# Mutating a nanobody against an IclR family transcriptional regulator

The target is an IclR family transcriptional regulator from Pseudomonadota: MDEKKSAVLGTQSASKILRLLKIVAAHHAQGIRLKELIEASRIDKSTAHRLLACLLEEGFVERVGESKVYRLGIEPLQWGFSSAGMDALSERFRPMLMRLARISNDAVFLMVRSGDHVVCLSRVEGDHTTRAYVVEVGMRRLLGASAAGIAIMAQLPESEVDAMLQRHEAEYARQRVTIAELRGQVSRARSAGYSETRNVRIDADGVGCAFALTENYWAGISIAVAKHRSTPERLKELATLLLKEVAQVQAA

The starting nanobody, numbered sequentially along its chain, is: QVQLQESGGGLVQAGGSLRLSCAASGSLSNVLRIGWYRQAPGKQRELVAVIIGGAPIYADSVKGRFTISRDNAKNTVYLQMDSLRPEDTAVYYCNALILDPDVHNYWGQGTQVTVSS

Folding the sequences together gives this model.
Amino acid sequence: MDEKKSAVLGTQSASKILRLLKIVAAHHAQGIRLKELIEASRIDKSTAHRLLACLLEEGFVERVGESKVYRLGIEPLQWGFSSAGMDALSERFRPMLMRLARISNDAVFLMVRSGDHVVCLSRVEGDHTTRAYVVEVGMRRLLGASAAGIAIMAQLPESEVDAMLQRHEAEYARQRVTIAELRGQVSRARSAGYSETRNVRIDADGVGCAFALTENYWAGISIAVAKHRSTPERLKELATLLLKEVAQVQAA
Amino acid sequence: QVQLQESGGGLVQAGGSLRLSCAASGSLSNVLRIGWYRQAPGKQRELVAVIIGGAPIYADSVKGRFTISRDNAKNTVYLQMDSLRPEDTAVYYCNALILDPDVHNYWGQGTQVTVSS
């Protein structure tokens, strides 16, 4: 890990402690020895000891037995338990995902909104899943970078959507899509009730549909279709299937 | 803000027809989804027919027999139910999902449809 100064003035100590925590997290399975942690962090030894002591005191890091090996403590692991309801929610929708994957023979994803991103909660593959489109459970994507995300934004006030897109303009530009194009996609999704994405960077197109997962969480289901099978008629057929399934889950 | 009132339910012989109406009071700007669900005794509420983006979507069990339509001037959505079967017996609910400015999910009180054999 390179030694970089924080872009936010006055937060260098916070950046250093987070850097230590990230290294410990990356080595959680087997742990990391103190010497290796200090070397990887590129933080001076006395500062690293002090910050690690803070992480130990706060329960974010723990020592493995009596060794000089460290791993994540109970606090960040407890956060995972607090979100355990998401596993139950993904199992609730698994039959629907399996039906969609069987009928479409394409990959189907359940995505949940987290701020300006979506997180993949579940995926089911069909026989024709393209190897170029790889979204794993737990992977995060910007809302505008996925069909599920576009469909979710179509459920939100226009001012909120505008703010979200503007916050990430540079990242969208790196993906070769403009804010204007994204607004157009959201507008069409709002009008149609489903989203459609055509991604020139990967060999897959997508359709997506959104629903309220709970009072506080928006979710989307998307189907990724290999471009060679992605006719306008096919995408509309898949969108119709998605709309029906989503309307069923919205029974209160 | 929005109140939904169903009407048109009742008792009908198998093979017969009914037309349900759902009148909405209040603003129906930015309607994301509007239509009908039903609930038979001891069962979960299930989709019957909805309109999303101007397009009707039907449950498989009613496709070809039921027709959903919307009259925007009257703020009313209709469900024409033909070739009724005893299995269609349920309380039918009108539902509207509206963005204004947040999403709101409105349900009517329900209207009973009973199909005798």

All structures and binding effects described here are computed predictions, not measurements.

1. The first round makes L32→I in the nanobody's CDR1, and computed binding goes down. L32 only grazes the target's Q155, and with isoleucine the complex cannot be modelled reliably. Isoleucine is the same size as leucine but branches closer to the backbone, which may suit this loop less well. The starting design remains the best design so far.

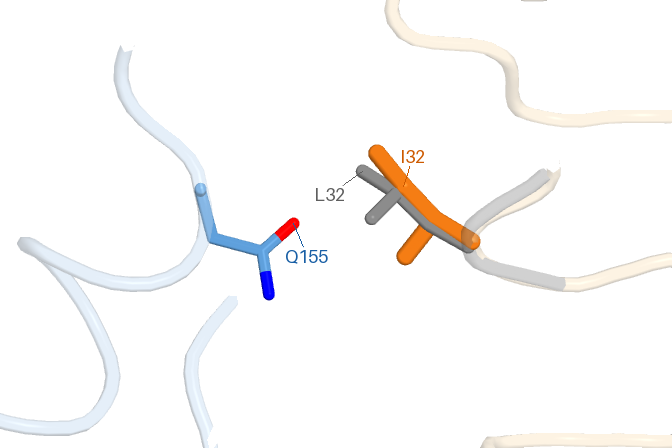
Close-up of L32→I near target Q155, overlaid on the earlier pose, with the old side chain in gray, the new one in orange and target residues in blue. Only one of the repeated predictions is pictured each time, with dashes for its possible hydrogen bonds; the text goes by what most predictions agree on, which may be fewer bonds.

2. Pairing G53→L in CDR2 with N105→L in CDR3 lowers computed binding. G53 lies lightly against target S191 and A192, and N105 brushes target Q250. The variant has no dependable pose. Leucine could crowd the spot glycine occupies, or be a poor substitute for a polar amide beside Q250, but this round cannot separate the two. Neither mutation is kept.

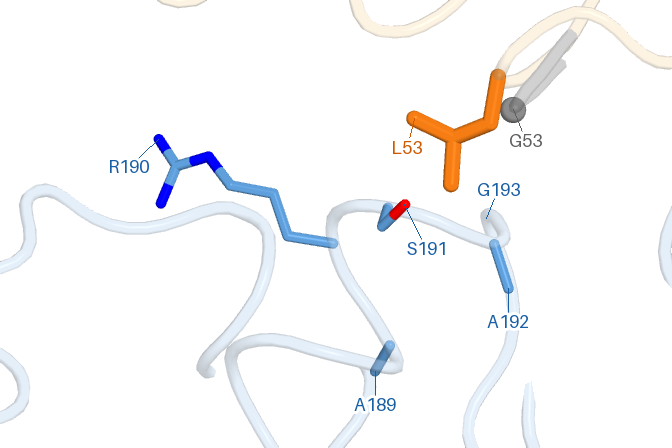
G53→L overlaid on the earlier pose, beside target residues A189 to G193.

3. With N105→D alone, computed binding falls. Aspartate has nearly the shape of the asparagine that skims target Q250, yet the model no longer places the nanobody with confidence. The added negative charge, or the loss of the amide's hydrogen-bond donor, may be responsible. N105 stays.

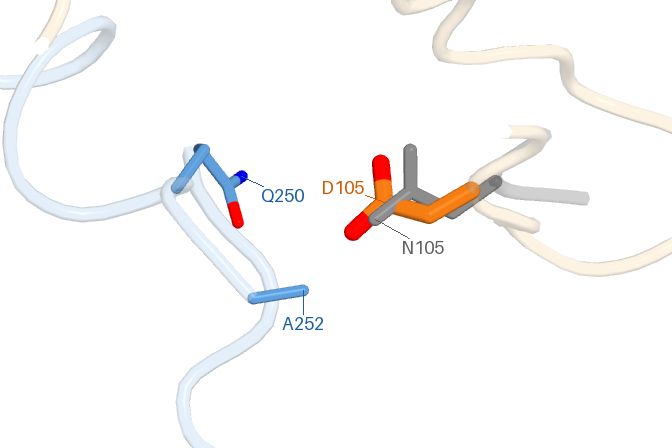
N105→D overlaid on the earlier pose, with target Q250 and A252.

4. Next come R33→T in CDR1 and I57→Q in CDR2, and computed binding drops. In the starting design, R33 rests against target Q250 and I57 against target K244. Threonine has much less reach than arginine, and glutamine is less suited than isoleucine to lying along a lysine's hydrocarbon stem. Either could matter, but the variant's pose is too uncertain to tell, and both are discarded.

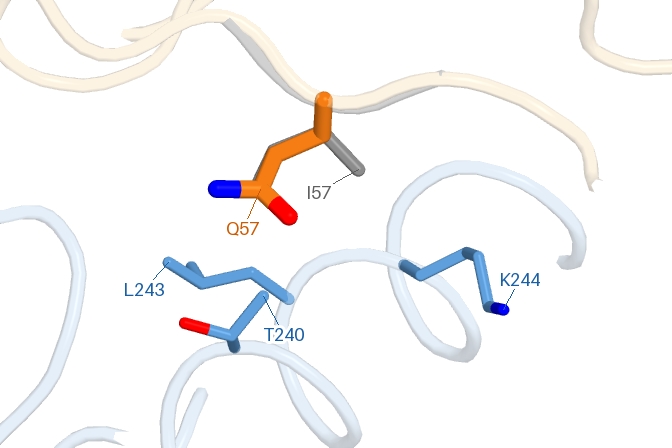
I57→Q overlaid on the earlier pose, near target T240, L243 and K244.

5. Computed binding also declines for R33→K combined with Y58→W in CDR2. Lysine keeps the positive charge beside target Q250 but lacks arginine's broad, flat tip. Tryptophan enlarges a side chain that only just reaches target K244. No reliable complex emerges, so keeping the charge at position 33 is not enough in this pairing. The starting design stands.

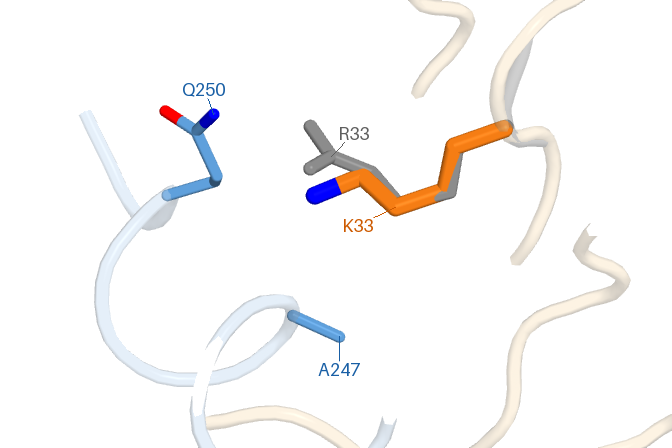
R33→K overlaid on the earlier pose, with target A247 and Q250.

6. R33→Q together with V103→W in CDR3 sends computed binding down. Glutamine offers target Q250 a shorter, neutral partner, while tryptophan puts a large ring where valine nestles against target W218. The ring may not fit, or the arginine may be missed; without a trustworthy pose, the cause stays open. Both mutations are dropped.

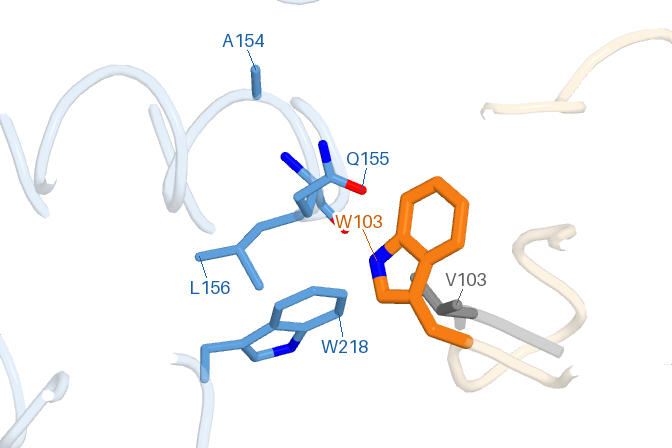
V103→W overlaid on the earlier pose, among target A154, Q155, L156 and W218.

7. The single mutation D102→K in CDR3 makes computed binding go up sharply. D102 has no lasting contact with the target, whereas K102 lightly reaches target E215 and N216. Framework residue R45 also gains a hydrogen bond to the backbone of target A251. The lysine's contacts are slight for so large an effect, which suggests that charge matters: a positive side chain replaces a negative one near the acidic E215. This variant becomes the best design so far, and later rounds carry K102.

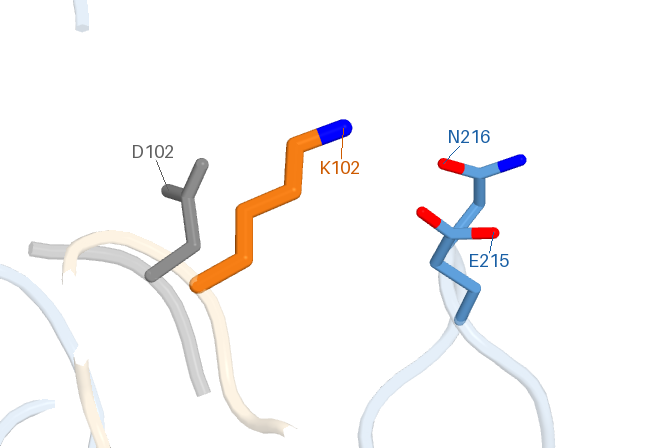
D102→K beside target E215 and N216.

8. When R33→A and G53→F are made together, computed binding falls steeply. In the best design so far, R33 both leans on target Q250 and hydrogen-bonds to it, while G53 skims target S191, A192 and G193. Alanine cannot form that side-chain bond, and phenylalanine brings a ring into what looks like a tight space. The variant cannot be placed reliably, and neither change is retained.

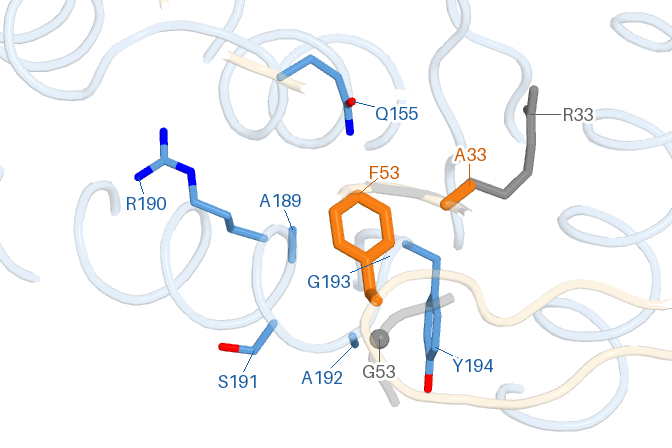
G53→F and R33→A overlaid on the earlier pose, with target Q155 and A189 to Y194.

9. This round combines L32→N with V50→L in CDR2, and computed binding goes far down. N32 hydrogen-bonds to target Q155, where leucine simply rested, and L50 grazes target A247 as valine did. The wider interface shifts. Nanobody R33 bonds to the backbone of target A210, while L99 meets target W218 and V103 meets target A212. However, R33 loses its packing against target Q250, L47 its packing against target Q248, and R45 its bond to target A251. The new contacts apparently do not repay these losses along the target's final helix, and the pair is rejected.

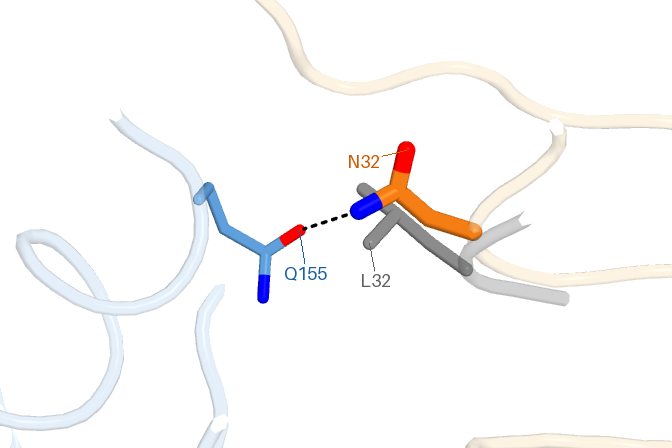
L32→N next to target Q155.

10. I57→F with L99→Y in CDR3 brings a large drop in computed binding. I57 sits against target L243 and K244, and L99 against target Q155. Both mutations swap an aliphatic side chain for a larger, rigid ring, and the resulting pose is unreliable. Crowding at either site is plausible, but neither can be singled out. The best design so far is unchanged.

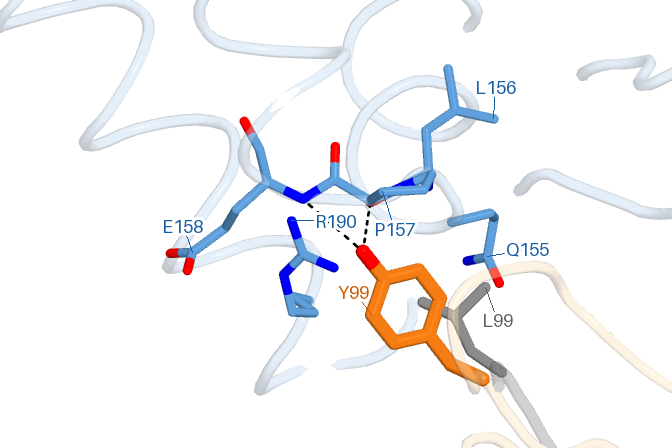
L99→Y with target Q155, L156, P157, E158 and R190.

11. Computed binding is much lower after I52→N in CDR2 and L97→I in CDR3. I52 fits against target G193 and L243, but N52 only brushes these and A192. Position 97 grazes target Q250 either way. Nanobody G54 gains a backbone-to-backbone hydrogen bond with target S191, and V103 reaches target A212, while L47 and L99 lose their packing against target Q248 and Q155, respectively. A polar side chain on a hydrophobic patch is the likelier problem, though L97→I may contribute. Neither is kept.

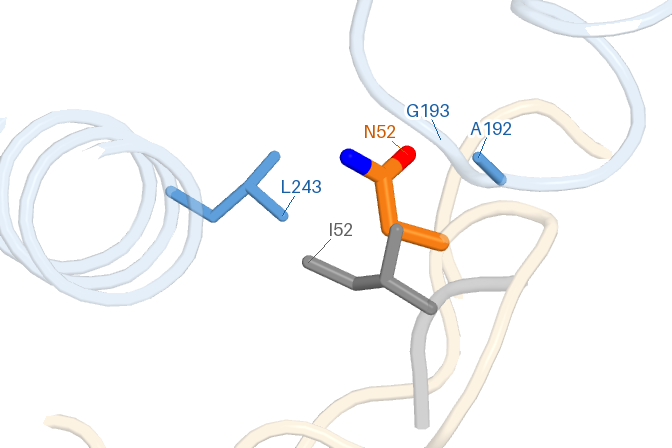
I52→N beside target A192, G193 and L243.

12. On its own, V50→Y takes computed binding sharply down. Valine makes only faint contact with target A247, whereas tyrosine presses against it and hydrogen-bonds to the backbone of target L243. Nanobody I52, L99 and P101 also pick up contacts with target A192, R190 and P157, respectively. In exchange, R33, L47 and I52 lose their packing against target Q250, Q248 and L243. The losses at R33 and L47 also appear in round 9, suggesting that extra bulk at position 50 unseats its neighbours from the helix. V50 stays.

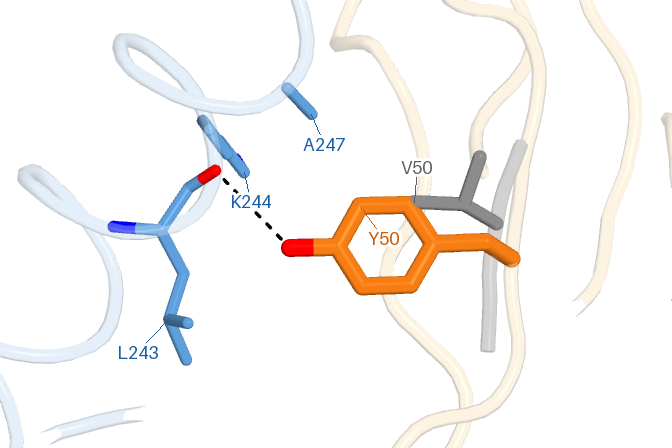
V50→Y with target L243, K244 and A247.

13. L99→I leaves computed binding about where it was. Isoleucine keeps leucine's contact with target Q155 and adds one with target L156. The site seems to accept either shape, and the extra contact brings no clear benefit, so the best design so far keeps L99.

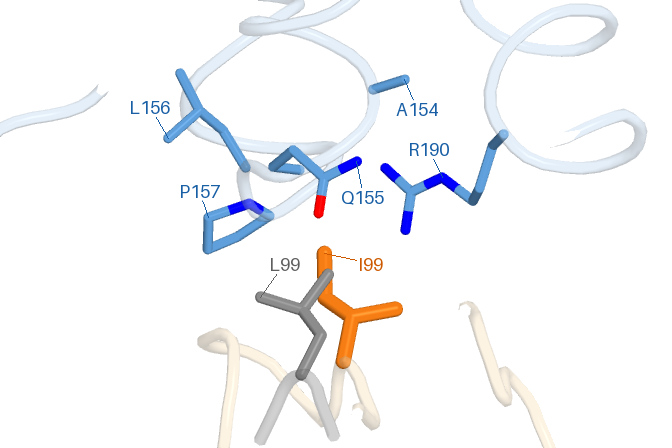
L99→I among target A154 to P157 and R190.

14. With G53→A, computed binding drops a long way. Glycine lies lightly along target S191 to G193; alanine makes firmer contact with target A192, and nanobody K102 settles against target E215. These contacts do not explain the decline. The CDR2 turn may need a backbone shape that glycine adopts most easily, or even a methyl group may prevent a close approach. The mutation is discarded.

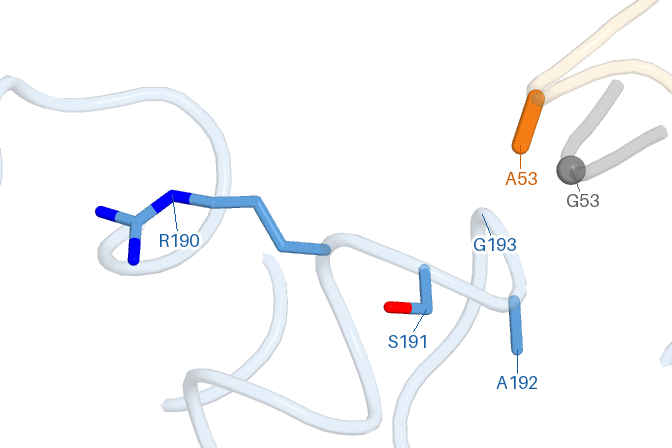
G53→A beside target R190, S191, A192 and G193.

15. For G53→I, the result is a steep fall in computed binding. A branched side chain replaces the glycine that skims target S191 to G193, and no dependable pose is found. Taken with the leucine, phenylalanine and alanine variants, this suggests that the position tolerates side chains poorly. G53 remains.

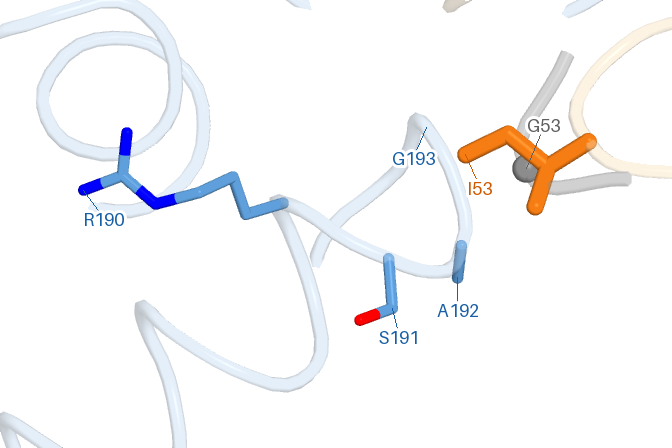
G53→I overlaid on the earlier pose, beside target R190 to G193.

16. After L32→Q, computed binding holds roughly steady. Glutamine trades leucine's packing against target Q155 for a hydrogen bond to it, apparently an even exchange. A polar residue is therefore tolerated here, which casts some suspicion on V50→L in round 9, although asparagine is shorter and may behave differently. L32 is retained.

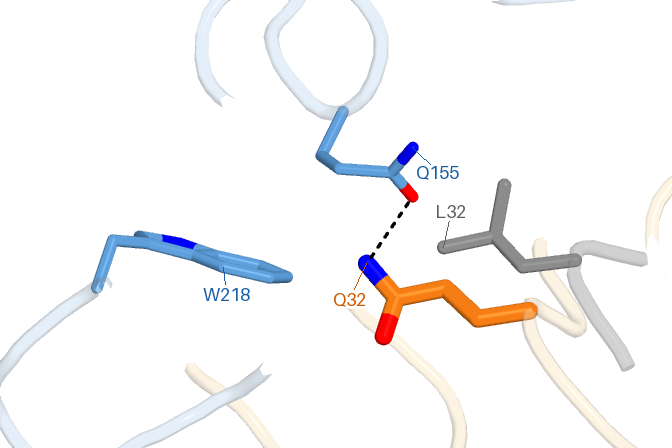
L32→Q with target Q155 and W218.

17. A55→N in CDR2 is paired with L99→N, and computed binding goes up. A55 has no persistent target contact, but N55 hydrogen-bonds to target K236. N99 replaces leucine's packing against target Q155 with a hydrogen bond to its backbone, and V103 gains contact with target A212. Each small amide finds a polar partner, plausibly without disturbing the helix contacts, though the gain cannot be assigned to either alone. Both mutations are kept.

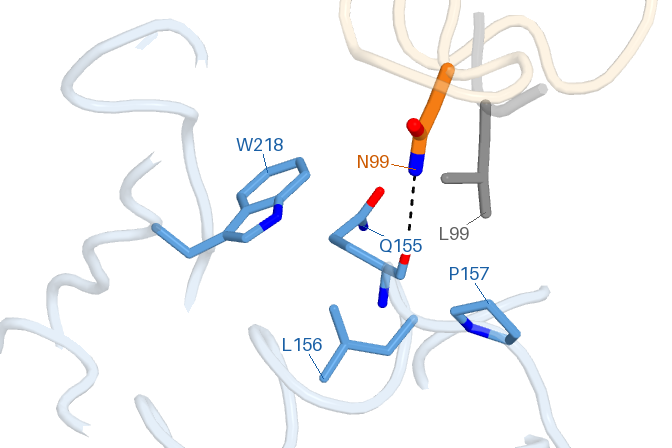
L99→N among target Q155, L156, P157 and W218.

The best design overall carries A55→N, L99→N and D102→K. Its computed binding is far above that of the starting nanobody, and its interface is predicted with confidence.

Its sequence is: QVQLQESGGGLVQAGGSLRLSCAASGSLSNVLRIGWYRQAPGKQRELVAVIIGGNPIYADSVKGRFTISRDNAKNTVYLQMDSLRPEDTAVYYCNALINDPKVHNYWGQGTQVTVSS

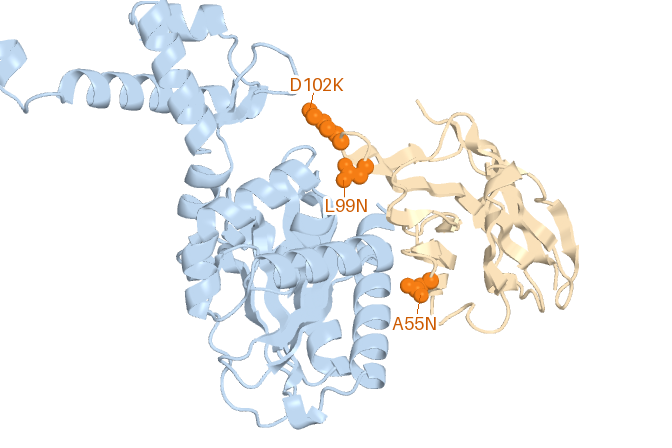
The whole final complex, with the target in pale blue, the nanobody in pale orange and side chains that differ from the start as orange spheres.

The predictions favor a binder that stays seated along the target's final helix, where the nanobody's framework does much of the work. Y37 hydrogen-bonds to the backbone of target A247, and R45 to that of target A251 and A252. L47 lies against target A247 and Q248, W107 covers target A251, and D60 forms a salt bridge with target K244. These nanobody positions are never mutated, so their roles are read from the structure alone.

In the loops, the models favor aliphatic side chains at I52 and I57, against target G193, L243 and K244, and a compact V103 against target A212 and W218. They also favor R33 for its hydrogen bond to target Q250. All four preferences are tentative, since these positions change only in paired mutations.

The clearest predicted gain comes from lysine at nanobody position 102, which forms a salt bridge with target E215 in the final design. Asparagines at 55 and 99 are favored as a pair, bonding to target K236 and the backbone of target Q155. Leucine and glutamine serve about equally at position 32.

The predictions argue against replacing G53, enlarging V50, using isoleucine at 32, or placing aspartate at 102 or 105. They also disfavor new contacts that come at the cost of the nanobody's existing fit against target L243, Q248 and Q250.